Engineer: This site mixes charged loops with aromatic side chains on a helix, so a binder has to cover greasy surface without stranding a charge. The target is a helix-turn-helix transcriptional regulator from Paenibacillus sp. 481.

Target sequence: MIEPRNWLIRCRGSRTQIEVAQLSLIQRSSYSNIERGRRDPSVSVAKRIGQALGFQWQRFFEGSDAIDCDRVEAVLTRDKHSRLTNTTISL

Starting minibinder, 86 residues: DNNLFGENSPANIILKLFIRYIIRLGKAILASGKASEDERDIAEHQIEELELYLNDPDKTDQDRKDALYSASYTFSKLLAIFRRIQ

This is the structural model for those sequences.
């Protein structure tokens, strides 16, 4: 189901879509499709929009069903650390 | 502390396999003949972006971590579409 990104509309505030697109180095139509939820940005576009409007780019990729990147990274590194049997974790 | 997502790391090898699996899922959605026009647009766009990612020779370790983050979201979206059209 396609729904607008209301949080992004709020972050844009009084700026026009054209202004945000120019700051983000993308076409206005691309920004509009992202804001309307029709398209997801690439990571690089997400970073540029987040920098322009003052939010973390990860917000574009937050969903209840998304795999937790920190959890996946911990699982991958846990497998390697468990093989070493080193339980002394110094700070 | 350590570079856990280096080019030759086990984590990157698994990440690349995960991304290739997502691409295969997108292609299955397109091949089904049952996806809506919007669903086809989503799948086509995601395949293109992920193939560009895989073919980019200049990725940093941070790029790889970021890709895992965004790819997890993409996987959830495409899986939902795939289940809907079954």
């Amino acid at each position: 189901m396609i729904e607008p990104r209301n949080w992004l509309i709020r972050c844009r505030g009084s700026r026009t879509q054209i202004e945000v697109a120019q700051l983000s180095l993308i076409q206005r139509s691309s920004y509009s499709n992202i804001e309307r939820g029709r398209r997801d940005p690439s990571v690089s576009v997400a970073k540029r929009i987040g920098q322009a409007l003052g939010f973390q780019w990860q917000r574009f990729f937050e969903g209840s069903d998304a795999i937790d990147c920190d959890r996946v990274e911990a699982v991958l590194t846990r497998d390697k650390h468990s093989r070493l049997t080193n339980t002394t974790i110094s700070l | 502390d350590n570079n856990l997502f280096g080019e030759n790391s086990p984590a990157n090898i698994i990440l690349k396999l995960f991304i290739r699996y997502i691409i295969r899922l997108g292609k299955a959605i397109l091949a089904s003949g049952k996806a809506s026009e919007d669903e086809r647009d989503i799948a086509e766009h995601q395949i293109e972006e992920l193939e560009l990612y895989l073919n980019d020779p200049d990725k940093t370790d941070q790029d790889r971590k970021d890709a895992l983050y965004s790819a997890s979201y993409t996987f959830s979206k495409l899986l939902a579409i795939f289940r809907r059209i079954q």

Analyst: Every structure and binding effect here is computed, not measured. Each design is compared with the template, the best binder so far.

Engineer: Is binding enhanced by p.Lys77Arg, in the binder's third helix?

Analyst: Yes, predicted binding is enhanced. Lysine forms a salt bridge with target Asp40. Arginine keeps it, lies against Asp40 and hydrogen-bonds to the backbone of target Gly37. Its broad guanidinium group seems to outweigh both the nearby positive charge of target Arg5 and the loss of binder His45's hydrogen bond to target Arg39. This becomes the template.

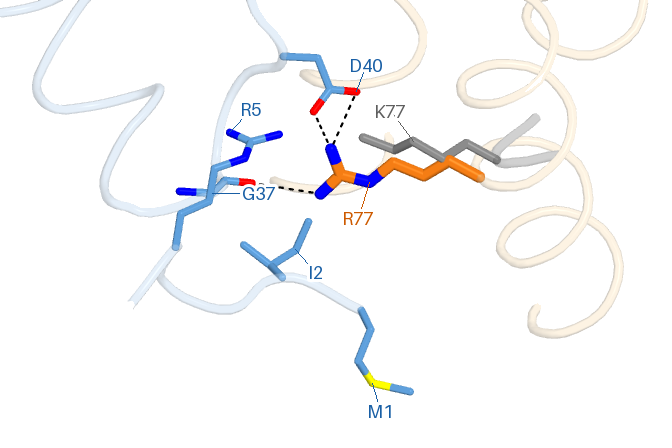
The p.Lys77Arg replacement near target Arg5, Gly37 and Asp40, with the old side chain gray, the new one orange and target residues blue. Each close-up shows one of several predicted models, with close polar atoms joined by dashes; the text follows the consensus of the predictions, so the two can differ.

Engineer: Does p.Gly6Leu with p.Arg77Lys weaken or strengthen the grip?

Analyst: It weakens the predicted grip. Loop position 6 makes no lasting contact either way. Lysine keeps the salt bridge but loses the bond to target Gly37, the likelier cause, even though binder His45 regains its hydrogen bond.

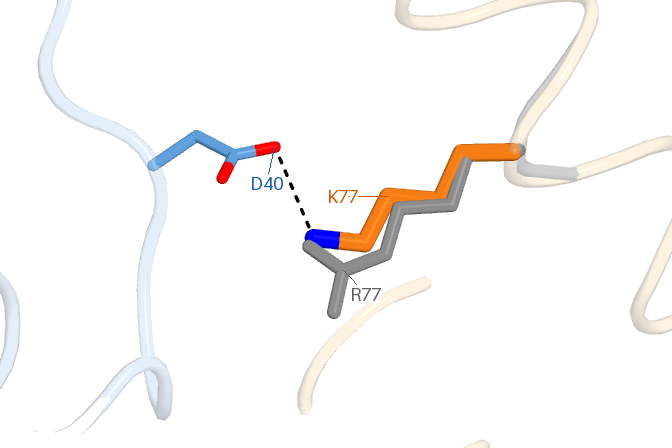
The p.Arg77Lys replacement beside target Asp40.

Engineer: Is p.Gln46Ala with p.Arg77Tyr tolerated without loss of affinity?

Analyst: No, predicted affinity falls sharply, and no reliable binding arrangement emerges. Gln46, in the binder's second helix, only grazes target Asp40, while tyrosine cannot replace Arg77's salt bridge. Losing that charge is a plausible cause, though the replacements are not separated.

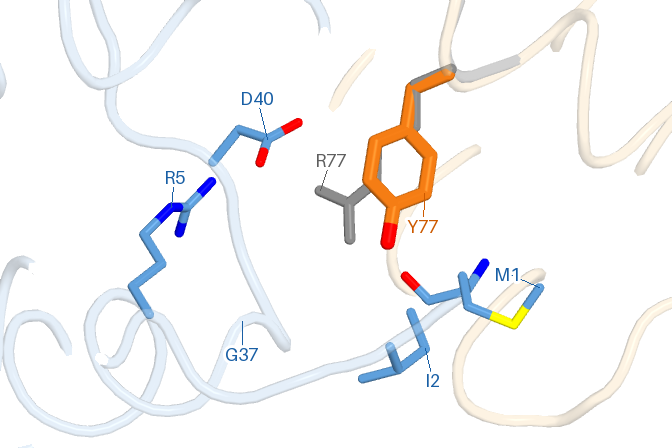
The p.Arg77Tyr replacement near target Arg5, Gly37 and Asp40.

Engineer: How does p.Tyr73Leu affect recognition of the target?

Analyst: Predicted recognition suffers badly, leaving the binder's placement uncertain. Tyr73, in the third helix, rests against target Phe61 and Gly63. Leucine is hydrophobic too, so the ring's reach and flat shape probably matter.

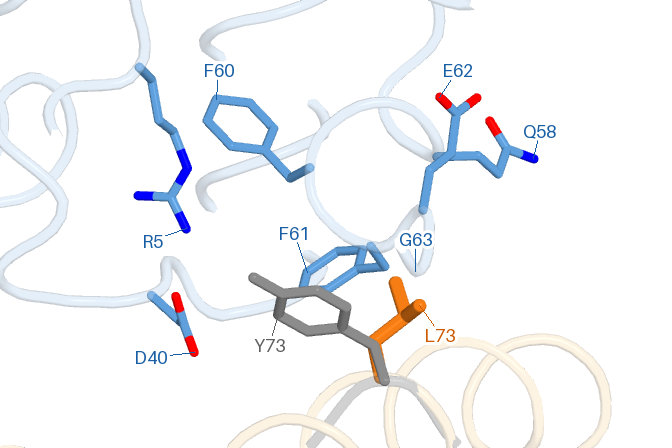
The p.Tyr73Leu replacement near target Phe61 and Gly63.

Engineer: Does p.Tyr73Leu with p.Arg77Ala weaken or strengthen the association?

Analyst: It greatly weakens the modelled association, again with no dependable complex. Both the ring against target Phe61 and the charge facing target Asp40 are gone. Leu73 alone is already so damaging that alanine's share is unclear.

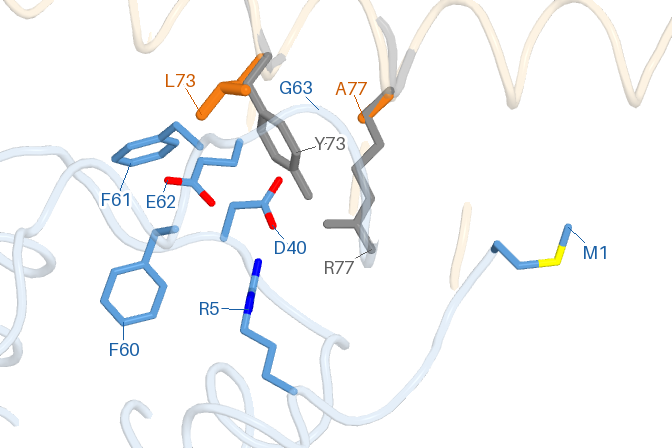
The p.Tyr73Leu and p.Arg77Ala replacements near target Asp40 and Phe61.

Engineer: Is the design with p.Lys16Asp, p.Asp58Asn and p.Arg77Lys predicted to be the better binder?

Analyst: No, it is predicted worse. Binder positions 16, in the first helix, and 58, in a loop, make no stable contact before or after. The binder shifts, and lysine again holds target Asp40 but misses Gly37, which may explain the decline.

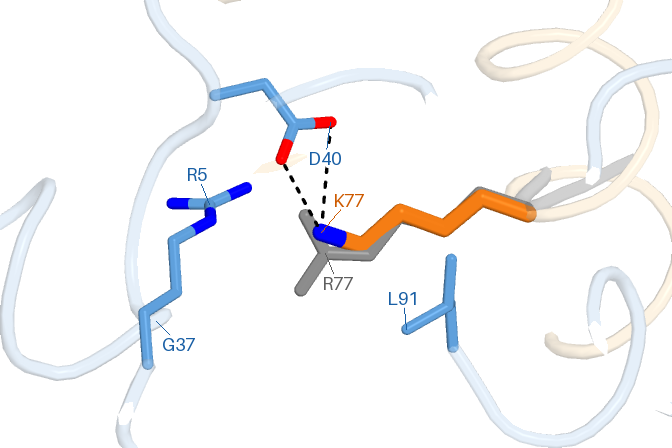
The p.Arg77Lys replacement near target Arg5, Gly37 and Asp40.

Engineer: Do p.His45Gly, p.Gln46His and p.Ser72Asn together enhance binding?

Analyst: Yes, predicted binding is enhanced. In the second helix, Gly45 gives up histidine's contacts with target Arg39 and the Asp40 backbone. His46, however, sits against Asp40 and hydrogen-bonds to it, where glutamine only brushed past. The binder resettles, bringing its Glu49 against target Ser42 and into a hydrogen bond with the Val43 backbone. Third-helix position 72 has no persistent contact either way. No single replacement can take the credit, and all three enter the template.

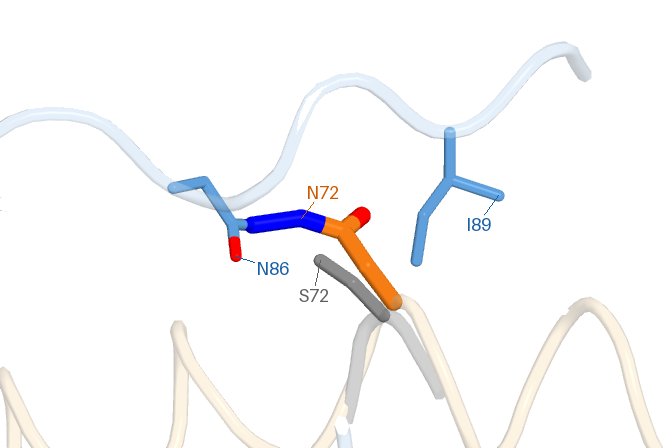
The p.Ser72Asn replacement near target Asn86 and Ile89.

Engineer: Does p.Glu39Asn with p.Asn72Tyr loosen or tighten the grip?

Analyst: It loosens the predicted grip. Binder position 39, in the second helix, trades a glancing contact with target Met1 for one with Ile2, and Tyr72 finds no steady partner. The binder moves, but the contacts offer no clear explanation.

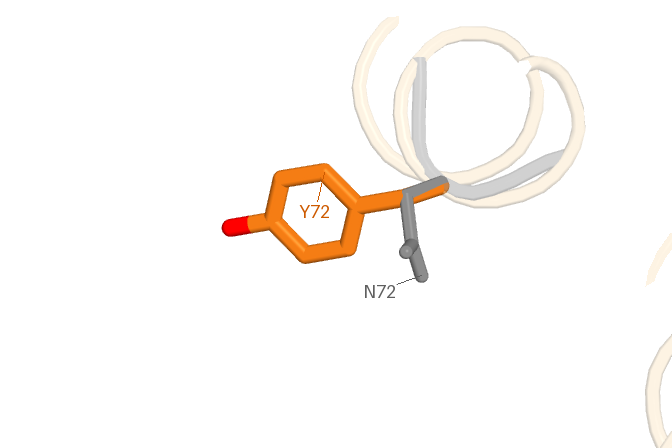
The p.Asn72Tyr replacement, with no target residue close enough to draw.

Engineer: Is p.Ser70Gly with p.Arg84Thr, both in the third helix, tolerated?

Analyst: No, predicted affinity drops. Ser70 lies against target Phe61, whereas glycine only skims target Val43 and may loosen the helix. Position 84 makes no lasting contact. As the binder shifts, its Asp66 gains packing against target Lys47, but its Ile42 leaves target Arg38, and Glu49 and Arg77 lose their hydrogen bonds to the target backbone.

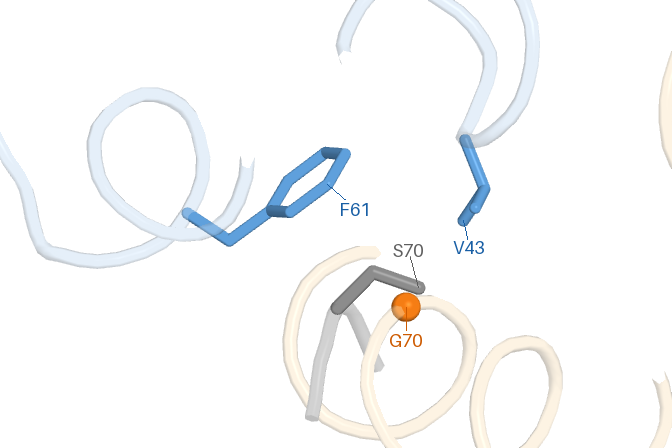
The p.Ser70Gly replacement near target Val43 and Phe61.

Engineer: What do p.Thr74Ala and p.Arg77Lys do to recognition?

Analyst: Predicted recognition suffers severely, with no trustworthy placement. Thr74, in the third helix, has no regular target contact, while this template's Arg77 bonds to the backbones of target Met1 and Gly37. Losing those bonds may contribute, but the fall is larger than in earlier lysine designs.

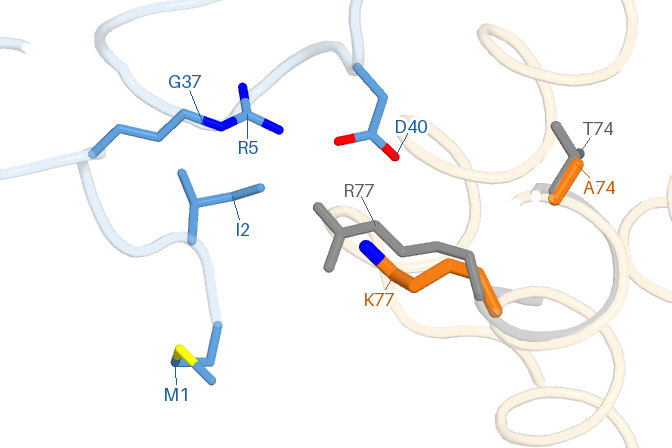
The p.Thr74Ala and p.Arg77Lys replacements near target Met1, Gly37 and Asp40.

Engineer: Does p.Glu49Tyr weaken or strengthen the association?

Analyst: It weakens it greatly in the prediction, and no convincing complex forms. Binder Glu49 fits against target Ser42 and bonds to the Val43 backbone. A bulky ring probably cannot copy that close polar fit.

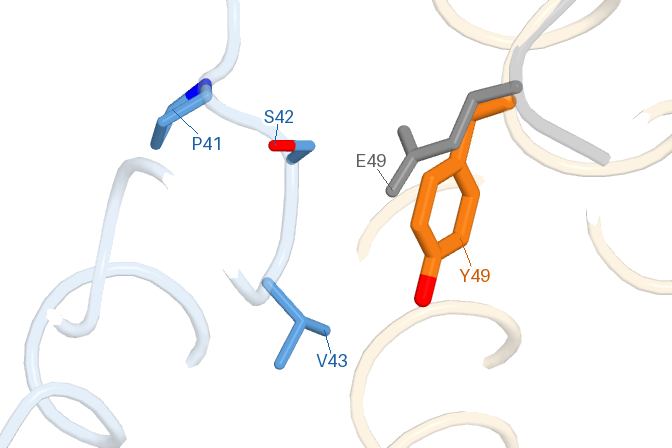
The p.Glu49Tyr replacement near target Pro41, Ser42 and Val43.

Engineer: Is p.Arg77Gln predicted to give the better binder?

Analyst: No, it is predicted far worse, with its position on the target unresolved. Glutamine can donate hydrogen bonds, but it is shorter and neutral. This lone replacement suggests that target Asp40 and the nearby backbone need arginine's charge and reach.

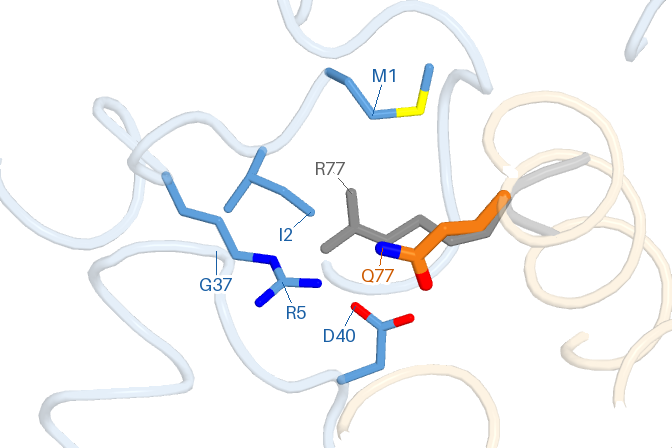
The p.Arg77Gln replacement near target Met1, Gly37 and Asp40.

Engineer: Is binding enhanced by p.Tyr21Leu with p.Asp41Met?

Analyst: Yes, computed binding is enhanced. Binder Asp41, in the second helix, starts out paired with target Arg38 but has no steady partner in this template. Methionine lies against target Arg39, plausibly along the hydrocarbon part of its side chain. The binder shifts, and its Tyr69 gains a hydrogen bond to target Glu62. First-helix position 21 makes no lasting contact either way, but could contribute indirectly. Both replacements join the template.

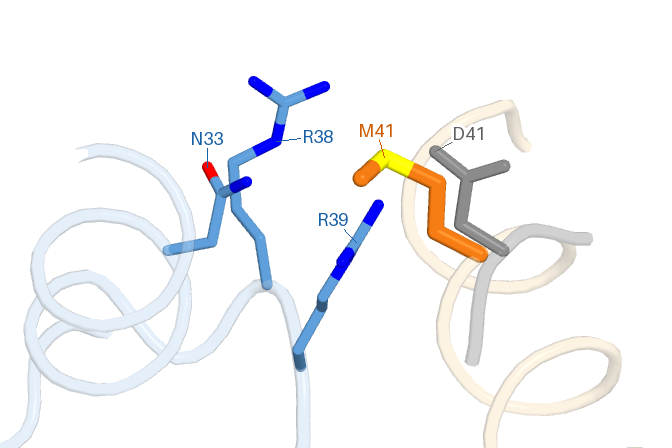
The p.Asp41Met replacement near target Asn33, Arg38 and Arg39.

Engineer: Does p.Ile14Met with p.Lys16Asp weaken or strengthen the grip?

Analyst: It strengthens the predicted grip. Neither first-helix position holds the target in the template or the new design, so contacts do not explain the gain. Both are carried forward. Asp16's success here also suggests that it was not the main problem when it accompanied Lys77.

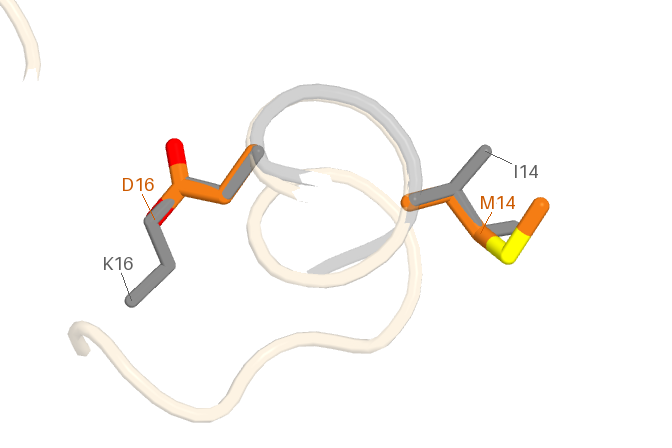
The p.Ile14Met and p.Lys16Asp replacements, with no target residue close enough to draw.

Engineer: Is p.Asn12Ser with p.Thr74Ala tolerated without loss of affinity?

Analyst: Yes, predicted affinity is about unchanged, and the template stays. Neither first-helix position 12 nor position 74 engages the target before or after. Binder Tyr73 gains contact with target Asp40, while Tyr69 loses its hold on target Phe61 and Glu62. Ala74 is therefore acceptable in this setting, which points more toward lysine in their earlier pairing.

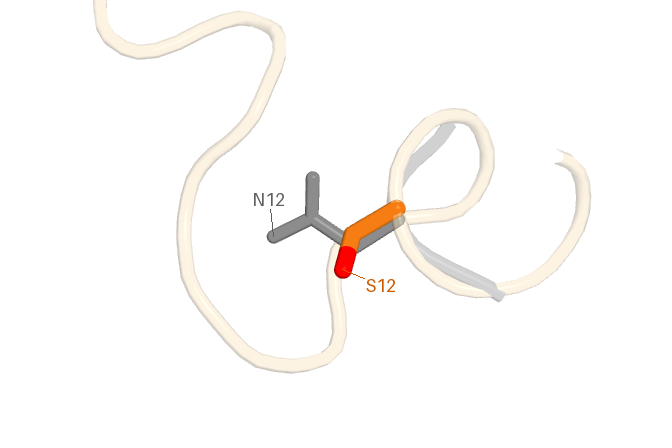
The p.Asn12Ser replacement, with no target residue close enough to draw.

Engineer: How do p.Gly6Leu, p.Tyr53Phe and p.Arg77Lys affect recognition?

Analyst: Predicted recognition suffers. Position 6 and second-helix position 53 remain without stable contacts. The binder shifts, its Tyr73 gaining a hydrogen bond to target Asp40 and its Tyr69 losing one to target Glu62. Lysine once more keeps the salt bridge without the Gly37 bond, a likely contributor.

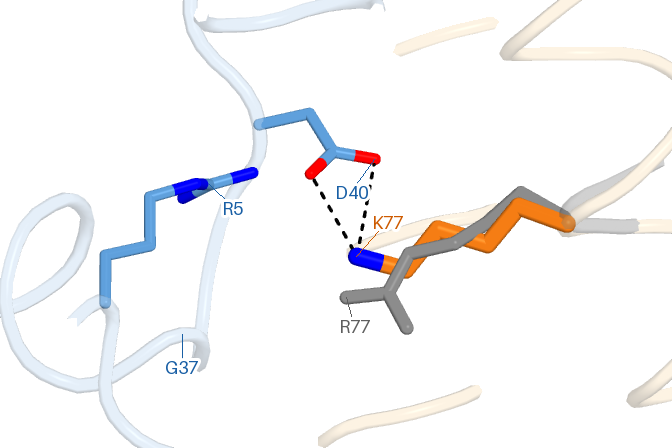
The p.Arg77Lys replacement near target Arg5, Gly37 and Asp40.

Engineer: Does p.Asp38Glu with p.Ile42Phe weaken or strengthen the association?

Analyst: It weakens the modelled association drastically, leaving no credible arrangement. In the second helix, binder Asp38 touches target Ile2 and forms a salt bridge with target Arg38, which binder Ile42 also leans on. Both replacements add bulk and may crowd that spot, though either could be responsible.

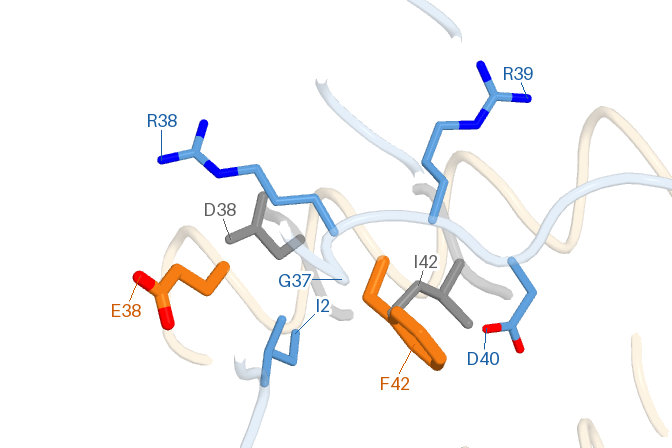
The p.Asp38Glu and p.Ile42Phe replacements near target Ile2, Arg38 and Arg39.

Engineer: Which design is best overall?

Analyst: The one combining p.Ile14Met, p.Lys16Asp, p.Tyr21Leu, p.Asp41Met, p.His45Gly, p.Gln46His, p.Ser72Asn and p.Lys77Arg. It is predicted to bind far better than the start, with a confidently modelled interface.

Final sequence: DNNLFGENSPANIMLDLFIRLIIRLGKAILASGKASEDERMIAEGHIEELELYLNDPDKTDQDRKDALYSANYTFSRLLAIFRRIQ

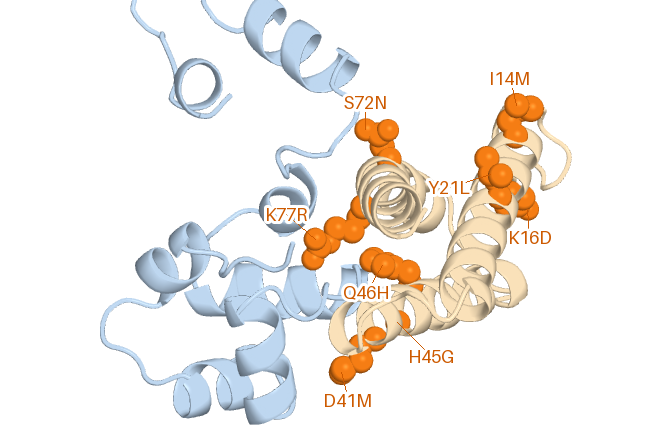
The final complex, with the target pale blue, the binder pale orange and side chains that differ from the start as orange spheres.

Engineer: What does this target want from a binder?

Analyst: At the target's charged loop, the predictions favor arginine at binder position 77, pairing with Asp40 and bonding to the Gly37 backbone. They also favor glutamate at 49, against target Ser42 and Val43. Binder His46 bonding to target Asp40 and Met41 lying on target Arg39 look useful, though each arrives with other replacements. Compact binder Asp38 and Ile42 suit target Arg38.

On the aromatic patch, the predictions favor binder Tyr73 against target Phe61, with Ser70 alongside. Binder Tyr69 covers target Trp57, Gln58 and Phe61, and Asp66 pairs with target Lys47, although neither is varied here.

The predictions argue most clearly against a neutral residue at 77, leucine at 73 and tyrosine at 49. Combinations that include lysine at 77, glycine at 70, or extra bulk at 38 and 42 also fare worse.